# Nanobody mutations at the interface with a Eubacteriales DUF3783 domain-containing protein

Target, the DUF3783 domain-containing protein: MGMLLAYELEKGTERELKDLAAALGHQVKIVGSSNYGDPLGYVAGIAGFKKSGIRDTEGKLGSEMLVFCGLDREAMDLLLAGLRERKLQIPLKAVITPHNIQWTSRMLYQELKKEHETMTAMKKSPL

Starting nanobody, numbered sequentially along the chain: QVQLQESGGGLVQPGGSLRLSCAASGTGFKYYALGWYRQAPGKERELVASILAGDDTNYAESVEGRFTISRDNVKNTLYLQMNSLKPEDTAMYYCRDGLFMSWGQGTQVTVSS

Co-folded model of the target and the binder:
């Protein structure tokens, strides 16, 4: 049983994600901008994490993001396969780890976006 | 947690070839973006090649046409075929998993006459 944190998804994508998650036995939490300054562990509802006490004032992230918590390897494979099968294209994805669990959603978003842009901005391979 | 293990580095003469491998102990690679980065002494780590979930590939201008990134989704192994190697390709090469935000320990490539 895992938790999916969903950020700024298009309505159709959000609906499809919720259907997929329910079929696989996972929870989906829609994360609002009021929580973008809180630690990921708090947003995911992990015991021992508290709100930061600092409000994020930068507004919307600007694109879709999906964050995974508490899924084992097999569950993750099934979920990712389901996303591909349903053609749910959410390029910014990450797993909550011991390294990033204290990060805010805003910090995670900025890092994911930077790497995505780097990975997609280079010359495309000739086929 | 995904552990990444690079291999295939070594000493090679200019014009030579090497094939780097990165084995993952985790989820299937085919569902998210992967990359090869390199870091030469005194320089910042730079992305060399990426392969996206849809198998689109991208390359740094300095290696385009000489390097090929690929993956084996059955073995969960990422590859970098490096041809026509030059002294400026000398660096530590790192595998990057974008989903788990993790790095391998690196494999050294040295191109020297």
């Amino acid at each position: 049983m895992g938790m999916l944190l969903a950020y700024e998804l298009e309505k159709g994508t959000e609906r499809e994600l919720k259907d997929l998650a329910a079929a696989l036995g996972h929870q989906v939490k829609i994360v609002g901008s009021s929580n973008y300054g809180d630690p990921l562990g708090y947003v995911a509802g992990i015991a021992g994490f508290k709100k930061s006490g600092i409000r994020d004032t930068e507004g919307k992230l600007g694109s879709e993001m999906l964050v995974f918590c508490g899924l084992d390897r097999e569950a993750m494979d099934l979920l990712l396969a389901g996303l591909r099968e349903r053609k749910l294209q959410i390029p910014l994805k990450a797993v909550i780890t011991p390294h990033n669990i204290q990060w805010t959603s805003r910090m995670l978003y900025q890092e994911l976006k930077k790497e995505h842009e780097t990975m997609t901005a280079m010359k495309k391979s000739p086929l | 947690q995904v552990q990444l293990q690079e291999s295939g580095g070594g000493l090679v003469q200019p014009g030579g070839s090497l094939r780097l491998s990165c084995a993952a102990s985790g989820t299937g690679f085919k569902y998210y973006a992967l990359g090869w980065y390199r870091q030469a002494p005194g320089k910042e780590r730079e992305l060399v090649a990426s392969i996206l979930a849809g198998d689109d590939t991208n390359y740094a201008e300095s290696v385009e046409g000489r390097f090929t990134i690929s993956r084996d989704n059955v073995k969960n192994t990422l590859y970098l075929q490096m041809n026509s190697l030059k002294p400026e390709d000398t660096a530590m090469y790192y595998c990057r998993d974008g989903l788990f935000m993790s790095w391998g320990q690196g494999t050294q490539v040295t191109v020297s006459s």

All structures and binding outcomes here are predictions, with no measurements behind them.

## Contacts across the three CDR loops

Trial 1 models K to L at position 30 with L to T at position 52, and the pair appears to impair binding. The backbone of binder K30 hydrogen bonds to target R84, and binder L52 rests against target T120. Neither replacement keeps a steady contact, and binder N58 also loses its hydrogen bond to the target's M119 backbone. The starting design remains the incumbent, the best so far and the base for the next trial.

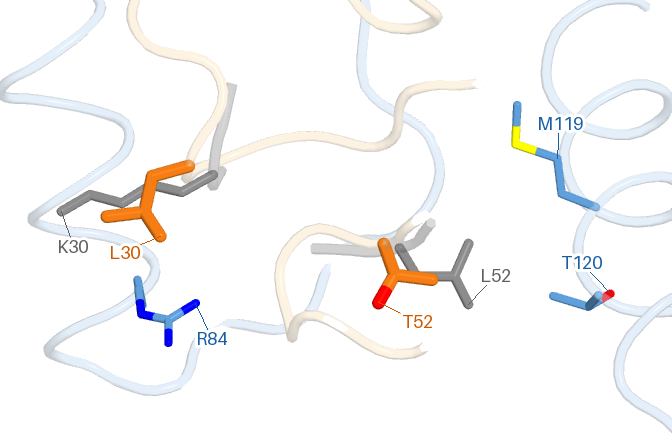
K to L at position 30 and L to T at position 52, with old side chains gray, new ones orange, and target R84, M119 and T120 blue. Dashes in these pictures mark polar contacts in a single prediction; the discussion ignores those that don't recur across predictions.

Trial 2, Y to S at position 59 with L to Q at position 99, is predicted to be strongly unfavorable for binding. Binder L99 nestles among the target's strand residues F68, K93, A94 and V95, while binder Y59 lies against target S125. The variant cannot be placed reliably, so its contacts are unknown. A polar amide probably suits the largely nonpolar site of L99 poorly.

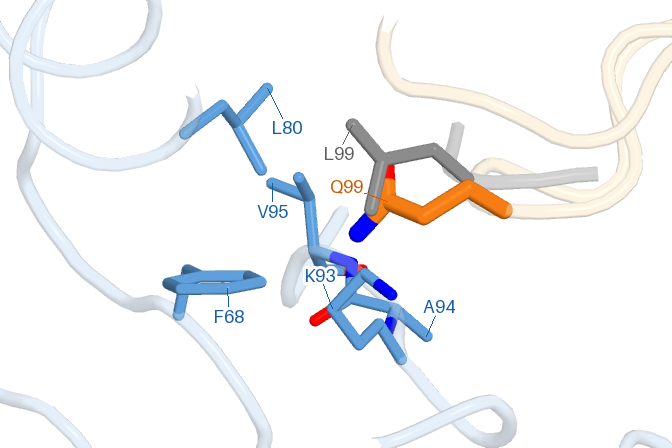
L to Q at position 99, with the variant laid onto the earlier pose, beside target F68, L80, K93, A94 and V95.

In trial 3, following N to K at position 58 and F to T at position 100, predicted affinity decreases relative to the incumbent. The lysine hydrogen bonds to the backbone of target T120 instead of M119 and runs along target M122 to K124. The threonine only grazes target V95, which the phenylalanine covers, and binder L52 leaves target T120. These losses may outweigh the lysine's new contacts.

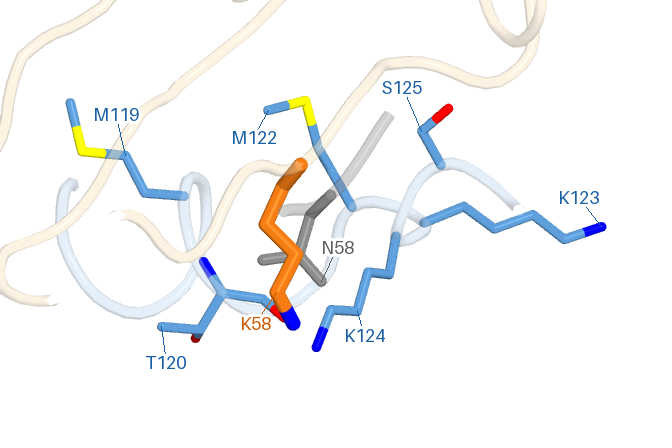
N to K at position 58, beside target M119, T120 and M122 to S125.

Carrying Y to S at position 59 and L to I at position 99, the trial 4 binder is expected to attach less firmly. Both positions keep their backbone hydrogen bonds, but the serine gives up target S125, and the isoleucine trades packing against target F68, A94 and V95 for L80. Trial 2 has the same serine, so the milder loss here suggests that position 99 tolerates isoleucine better than glutamine.

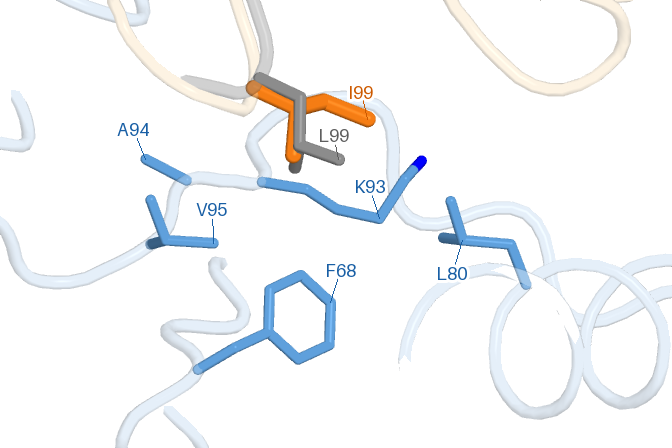
L to I at position 99, among target F68, L80, K93, A94 and V95.

In trial 5, N to D at position 58 with F to I at position 100 would seem to leave computed affinity much lower. The aspartate hydrogen bonds to the backbone of target K123, while binder Y59 loses both its own bond there and its contact with target S125. The new bond may therefore come at the cost of the existing backbone pairing. The isoleucine leaves target V95 and only brushes T97.

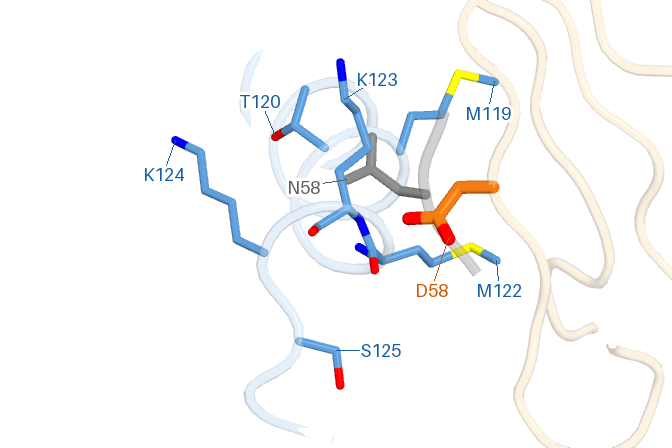
N to D at position 58, beside target M119, T120 and M122 to S125.

The trial 6 variant, Y to V at position 31 with G to T at position 54, is predicted to bind less tightly than the incumbent. Binder Y31 lies across L80, A81 and R84 of a target helix, and valine seems too short to replace it. Neither new residue holds a steady contact, and the backbone of binder G28 loses its hydrogen bond to target D77.

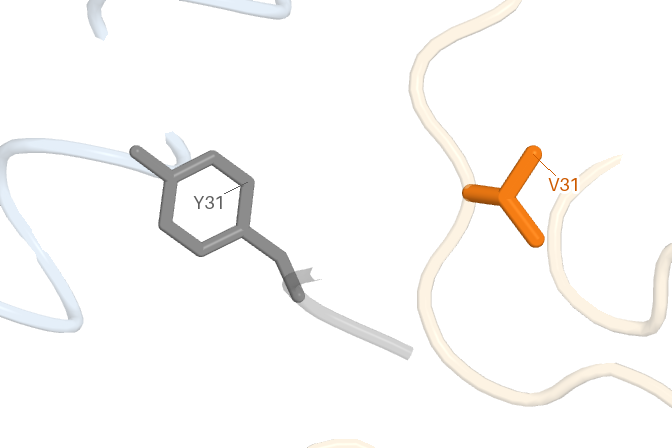
Y to V at position 31, with the old binder laid onto the new pose and no target residue close enough to draw.

Trial 7 models G to E at position 26 with L to V at position 99, which appears to impair binding severely. Position 26 only skims target R73 with either residue. The valine keeps the backbone bond to target V95 but no longer packs against V95 or F68. Like isoleucine, valine branches next to the backbone, and it probably cannot fill this site as leucine does.

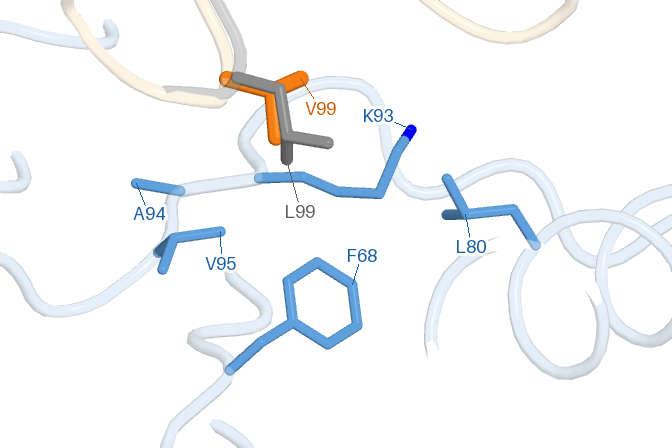
L to V at position 99, among target F68, L80, K93, A94 and V95.

## Around target K93, E115 and the C-terminal loop

Trial 8 combines A to E at position 53, N to R at position 58 and G to Y at position 98, and its predicted effect is favorable for binding. The glutamate forms a salt bridge with target K93. The arginine stretches along the target's C-terminal loop and hydrogen bonds to the backbone of T120 and M122, despite the like charge of K124 nearby. The tyrosine covers target E115 and M119, where glycine offers almost nothing.

Binder Y37 and S50 lose their hydrogen bonds to the target, but the gains seem to outweigh this. No mutation can be credited alone, and all three pass into the new incumbent.

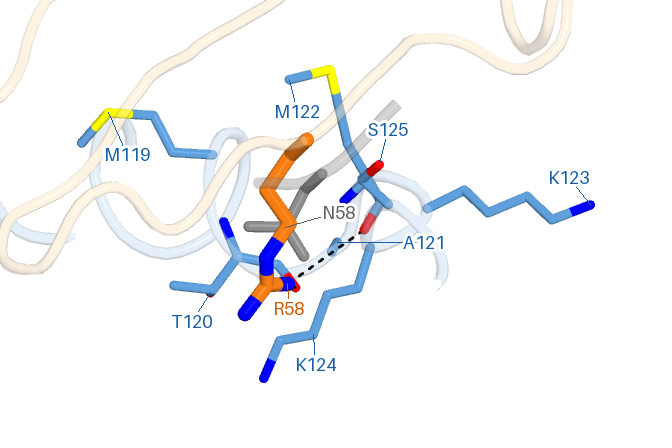
N to R at position 58, alongside target M119 to S125.

In trial 9, following F to L at position 29 and Y to N at position 98, predicted affinity is roughly maintained. Position 29 has no steady contact either way. The asparagine replaces the ring's packing with a hydrogen bond to target E115, and binder Y37 and S50 recover their bonds to target E115 and M119. Polar contacts apparently make up for lost packing, and the incumbent stays.

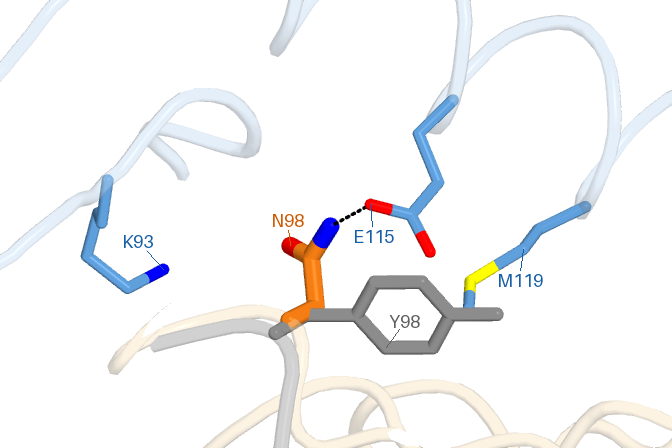
Y to N at position 98, near target K93, E115 and M119.

## The target's D77 to R84 helix and neighboring contacts

With G to D at position 28 and F to V at position 100, the trial 10 binder is expected to hold the target less firmly. The glycine's backbone hydrogen bond to target D77 gives way to a carboxylate close to that same acidic residue, a likely repulsion. The valine still meets target V95, though its smaller surface may also contribute to the loss.

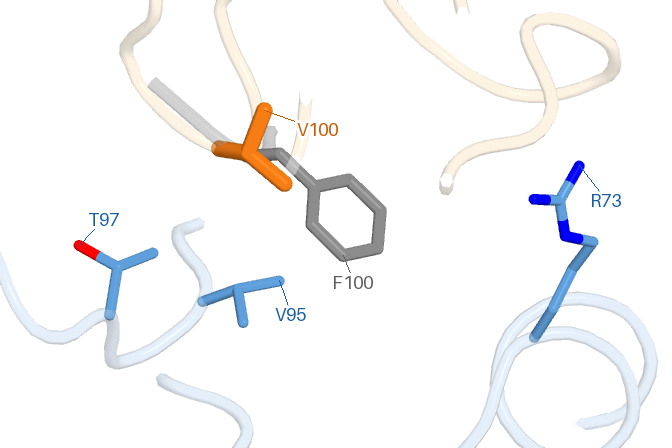
F to V at position 100, near target R73, V95 and T97.

In trial 11, Y to W at position 31 with Y to E at position 59 seems to leave modeled affinity about where it was. The tryptophan covers target L80, A81 and R84 just as tyrosine does. The glutamate keeps the backbone pairing with target K123 but lets go of S125, which gains a hydrogen bond from binder T57. Binder G28 and L52 lose their contacts with target D77 and M119. Neither mutation is kept.

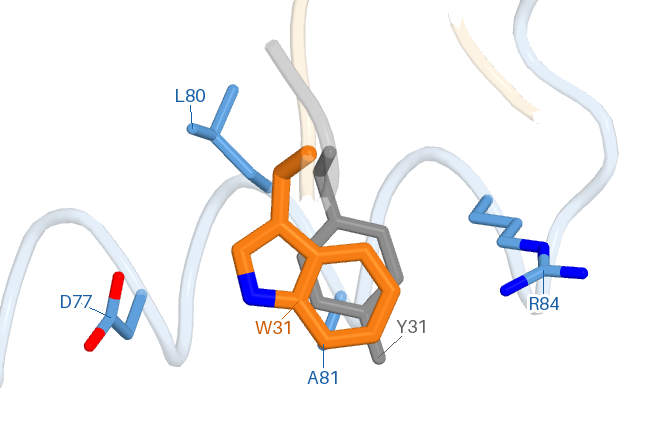
Y to W at position 31, beside target D77, L80, A81 and R84.

## CDR2, CDR1 and the target's charged residues

The trial 12 variant, E to R at position 53 with R to Y at position 58, is predicted to bind far less tightly than the incumbent. Reversing the charge at 53 removes the salt bridge to target K93 and sets an arginine against target R84. The tyrosine still lies along target M122 to K124 but makes no hydrogen bond to the backbone. A salt bridge gained between binder D56 and target K124 apparently cannot compensate.

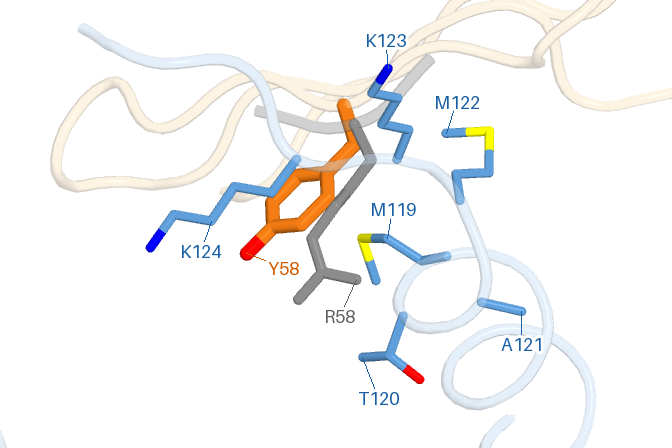
R to Y at position 58, alongside target M119 to K124.

Trial 13 models G to F at position 28, Y to V at position 32 and S to D at position 50, and together they appear to impair binding greatly. Their respective contacts with target D77, L80 and M119 all fade to a light touch. Binder R58 also loses its bonds to the target backbone, perhaps because the new aspartate draws it aside.

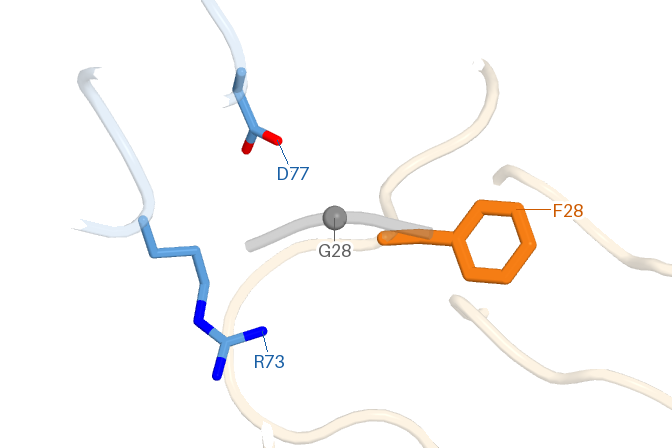
G to F at position 28, near target R73 and D77.

In trial 14, following F to I at position 29 and G to D at position 54, predicted affinity increases. Neither new residue touches the target steadily, so direct contacts do not explain the result. CDR1 may settle differently: the backbones of binder G26 and K30 gain hydrogen bonds to target R73 and R84, and binder T27 meets target M76, although binder Y32 leaves target L80. A negative charge near target R84 could also help. Both mutations enter the incumbent.

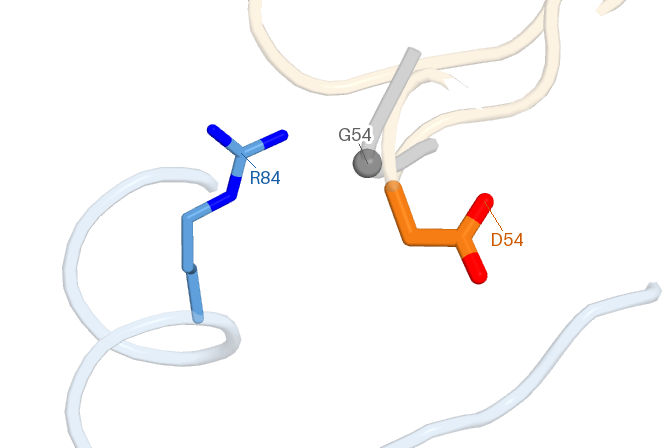
G to D at position 54, with target R84.

Carrying D to S at position 56, R to K at position 58 and L to I at position 99, the trial 15 binder is expected to attach much less firmly. The serine loses a faint contact with target K124. The lysine retains only target M122, without arginine's hydrogen bonds, which suggests that positive charge alone is insufficient. The isoleucine again misses target F68, as in trial 4.

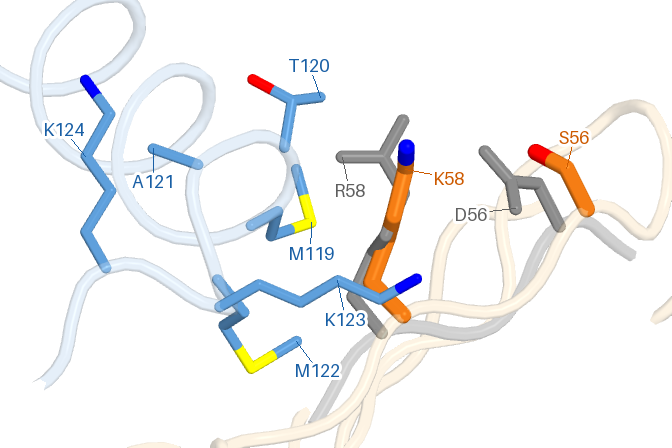
R to K at position 58 and D to S at position 56, alongside target M119 to K124.

In trial 16, Y to N at position 31 with E to D at position 53 would seem to leave predicted affinity higher. The asparagine stays against target L80 and R84 and adds a hydrogen bond to R84, which the valine side chain of trial 6 cannot offer. The aspartate preserves the salt bridge to target K93.

Target R84 also gains a salt bridge with binder D55, and the binder backbone now bonds to it from position 54 instead of 53. Binder Y32 returns to target L80, while binder G26 to G28 lose their contacts. The polar network around R84 plausibly outweighs that loss, and both mutations are kept.

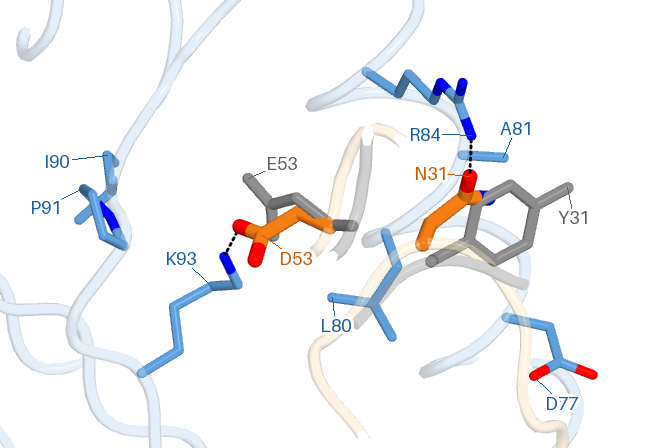
Y to N at position 31 and E to D at position 53, with target residues including L80, R84 and K93.

## The whole interface

The best design overall combines the mutations of trials 8, 14 and 16 and is predicted, with a confidently modeled interface, to bind far better than the start.

Final nanobody: QVQLQESGGGLVQPGGSLRLSCAASGTGIKNYALGWYRQAPGKERELVASILDDDDTRYAESVEGRFTISRDNVKNTLYLQMNSLKPEDTAMYYCRDYLFMSWGQGTQVTVSS

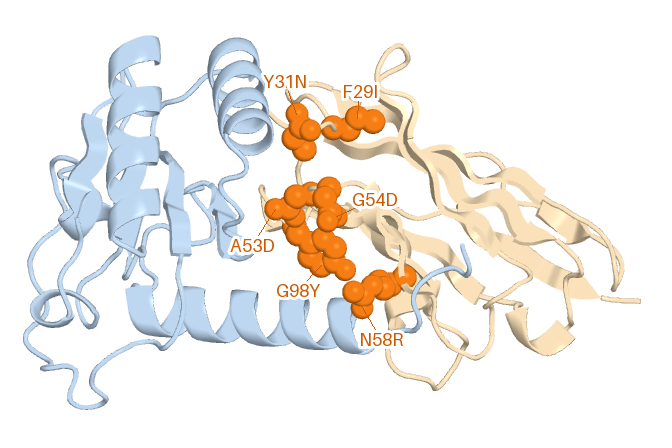
The final complex, with the target pale blue, the binder pale orange and the side chains that differ from the start as orange spheres.

Every trial changes several residues, so preferences at single positions are inferences. In CDR3, the predictions favor leucine at 99, reaching target F68 and pairing with the V95 backbone, and phenylalanine at 100. Position 98 appears to accept either a ring or a hydrogen bond donor against target E115. Binder L47, R96 and M101 also carry the interface but are not varied.

In CDR2, the predictions favor acidic residues at 53 to 55, toward target K93 and R84, and arginine at 58 to bond with the backbone of target T120 and M122. Binder positions 57 and 59 pair with the target's C-terminal loop through their own backbones. In CDR1, position 31 suits an aromatic ring or an asparagine that bonds to target R84.

The predictions argue against polar or beta-branched residues at 99, smaller side chains at 100, a positive charge at 53, replacing the arginine at 58, valine at 31, and acidic or bulky residues at 28 beside target D77.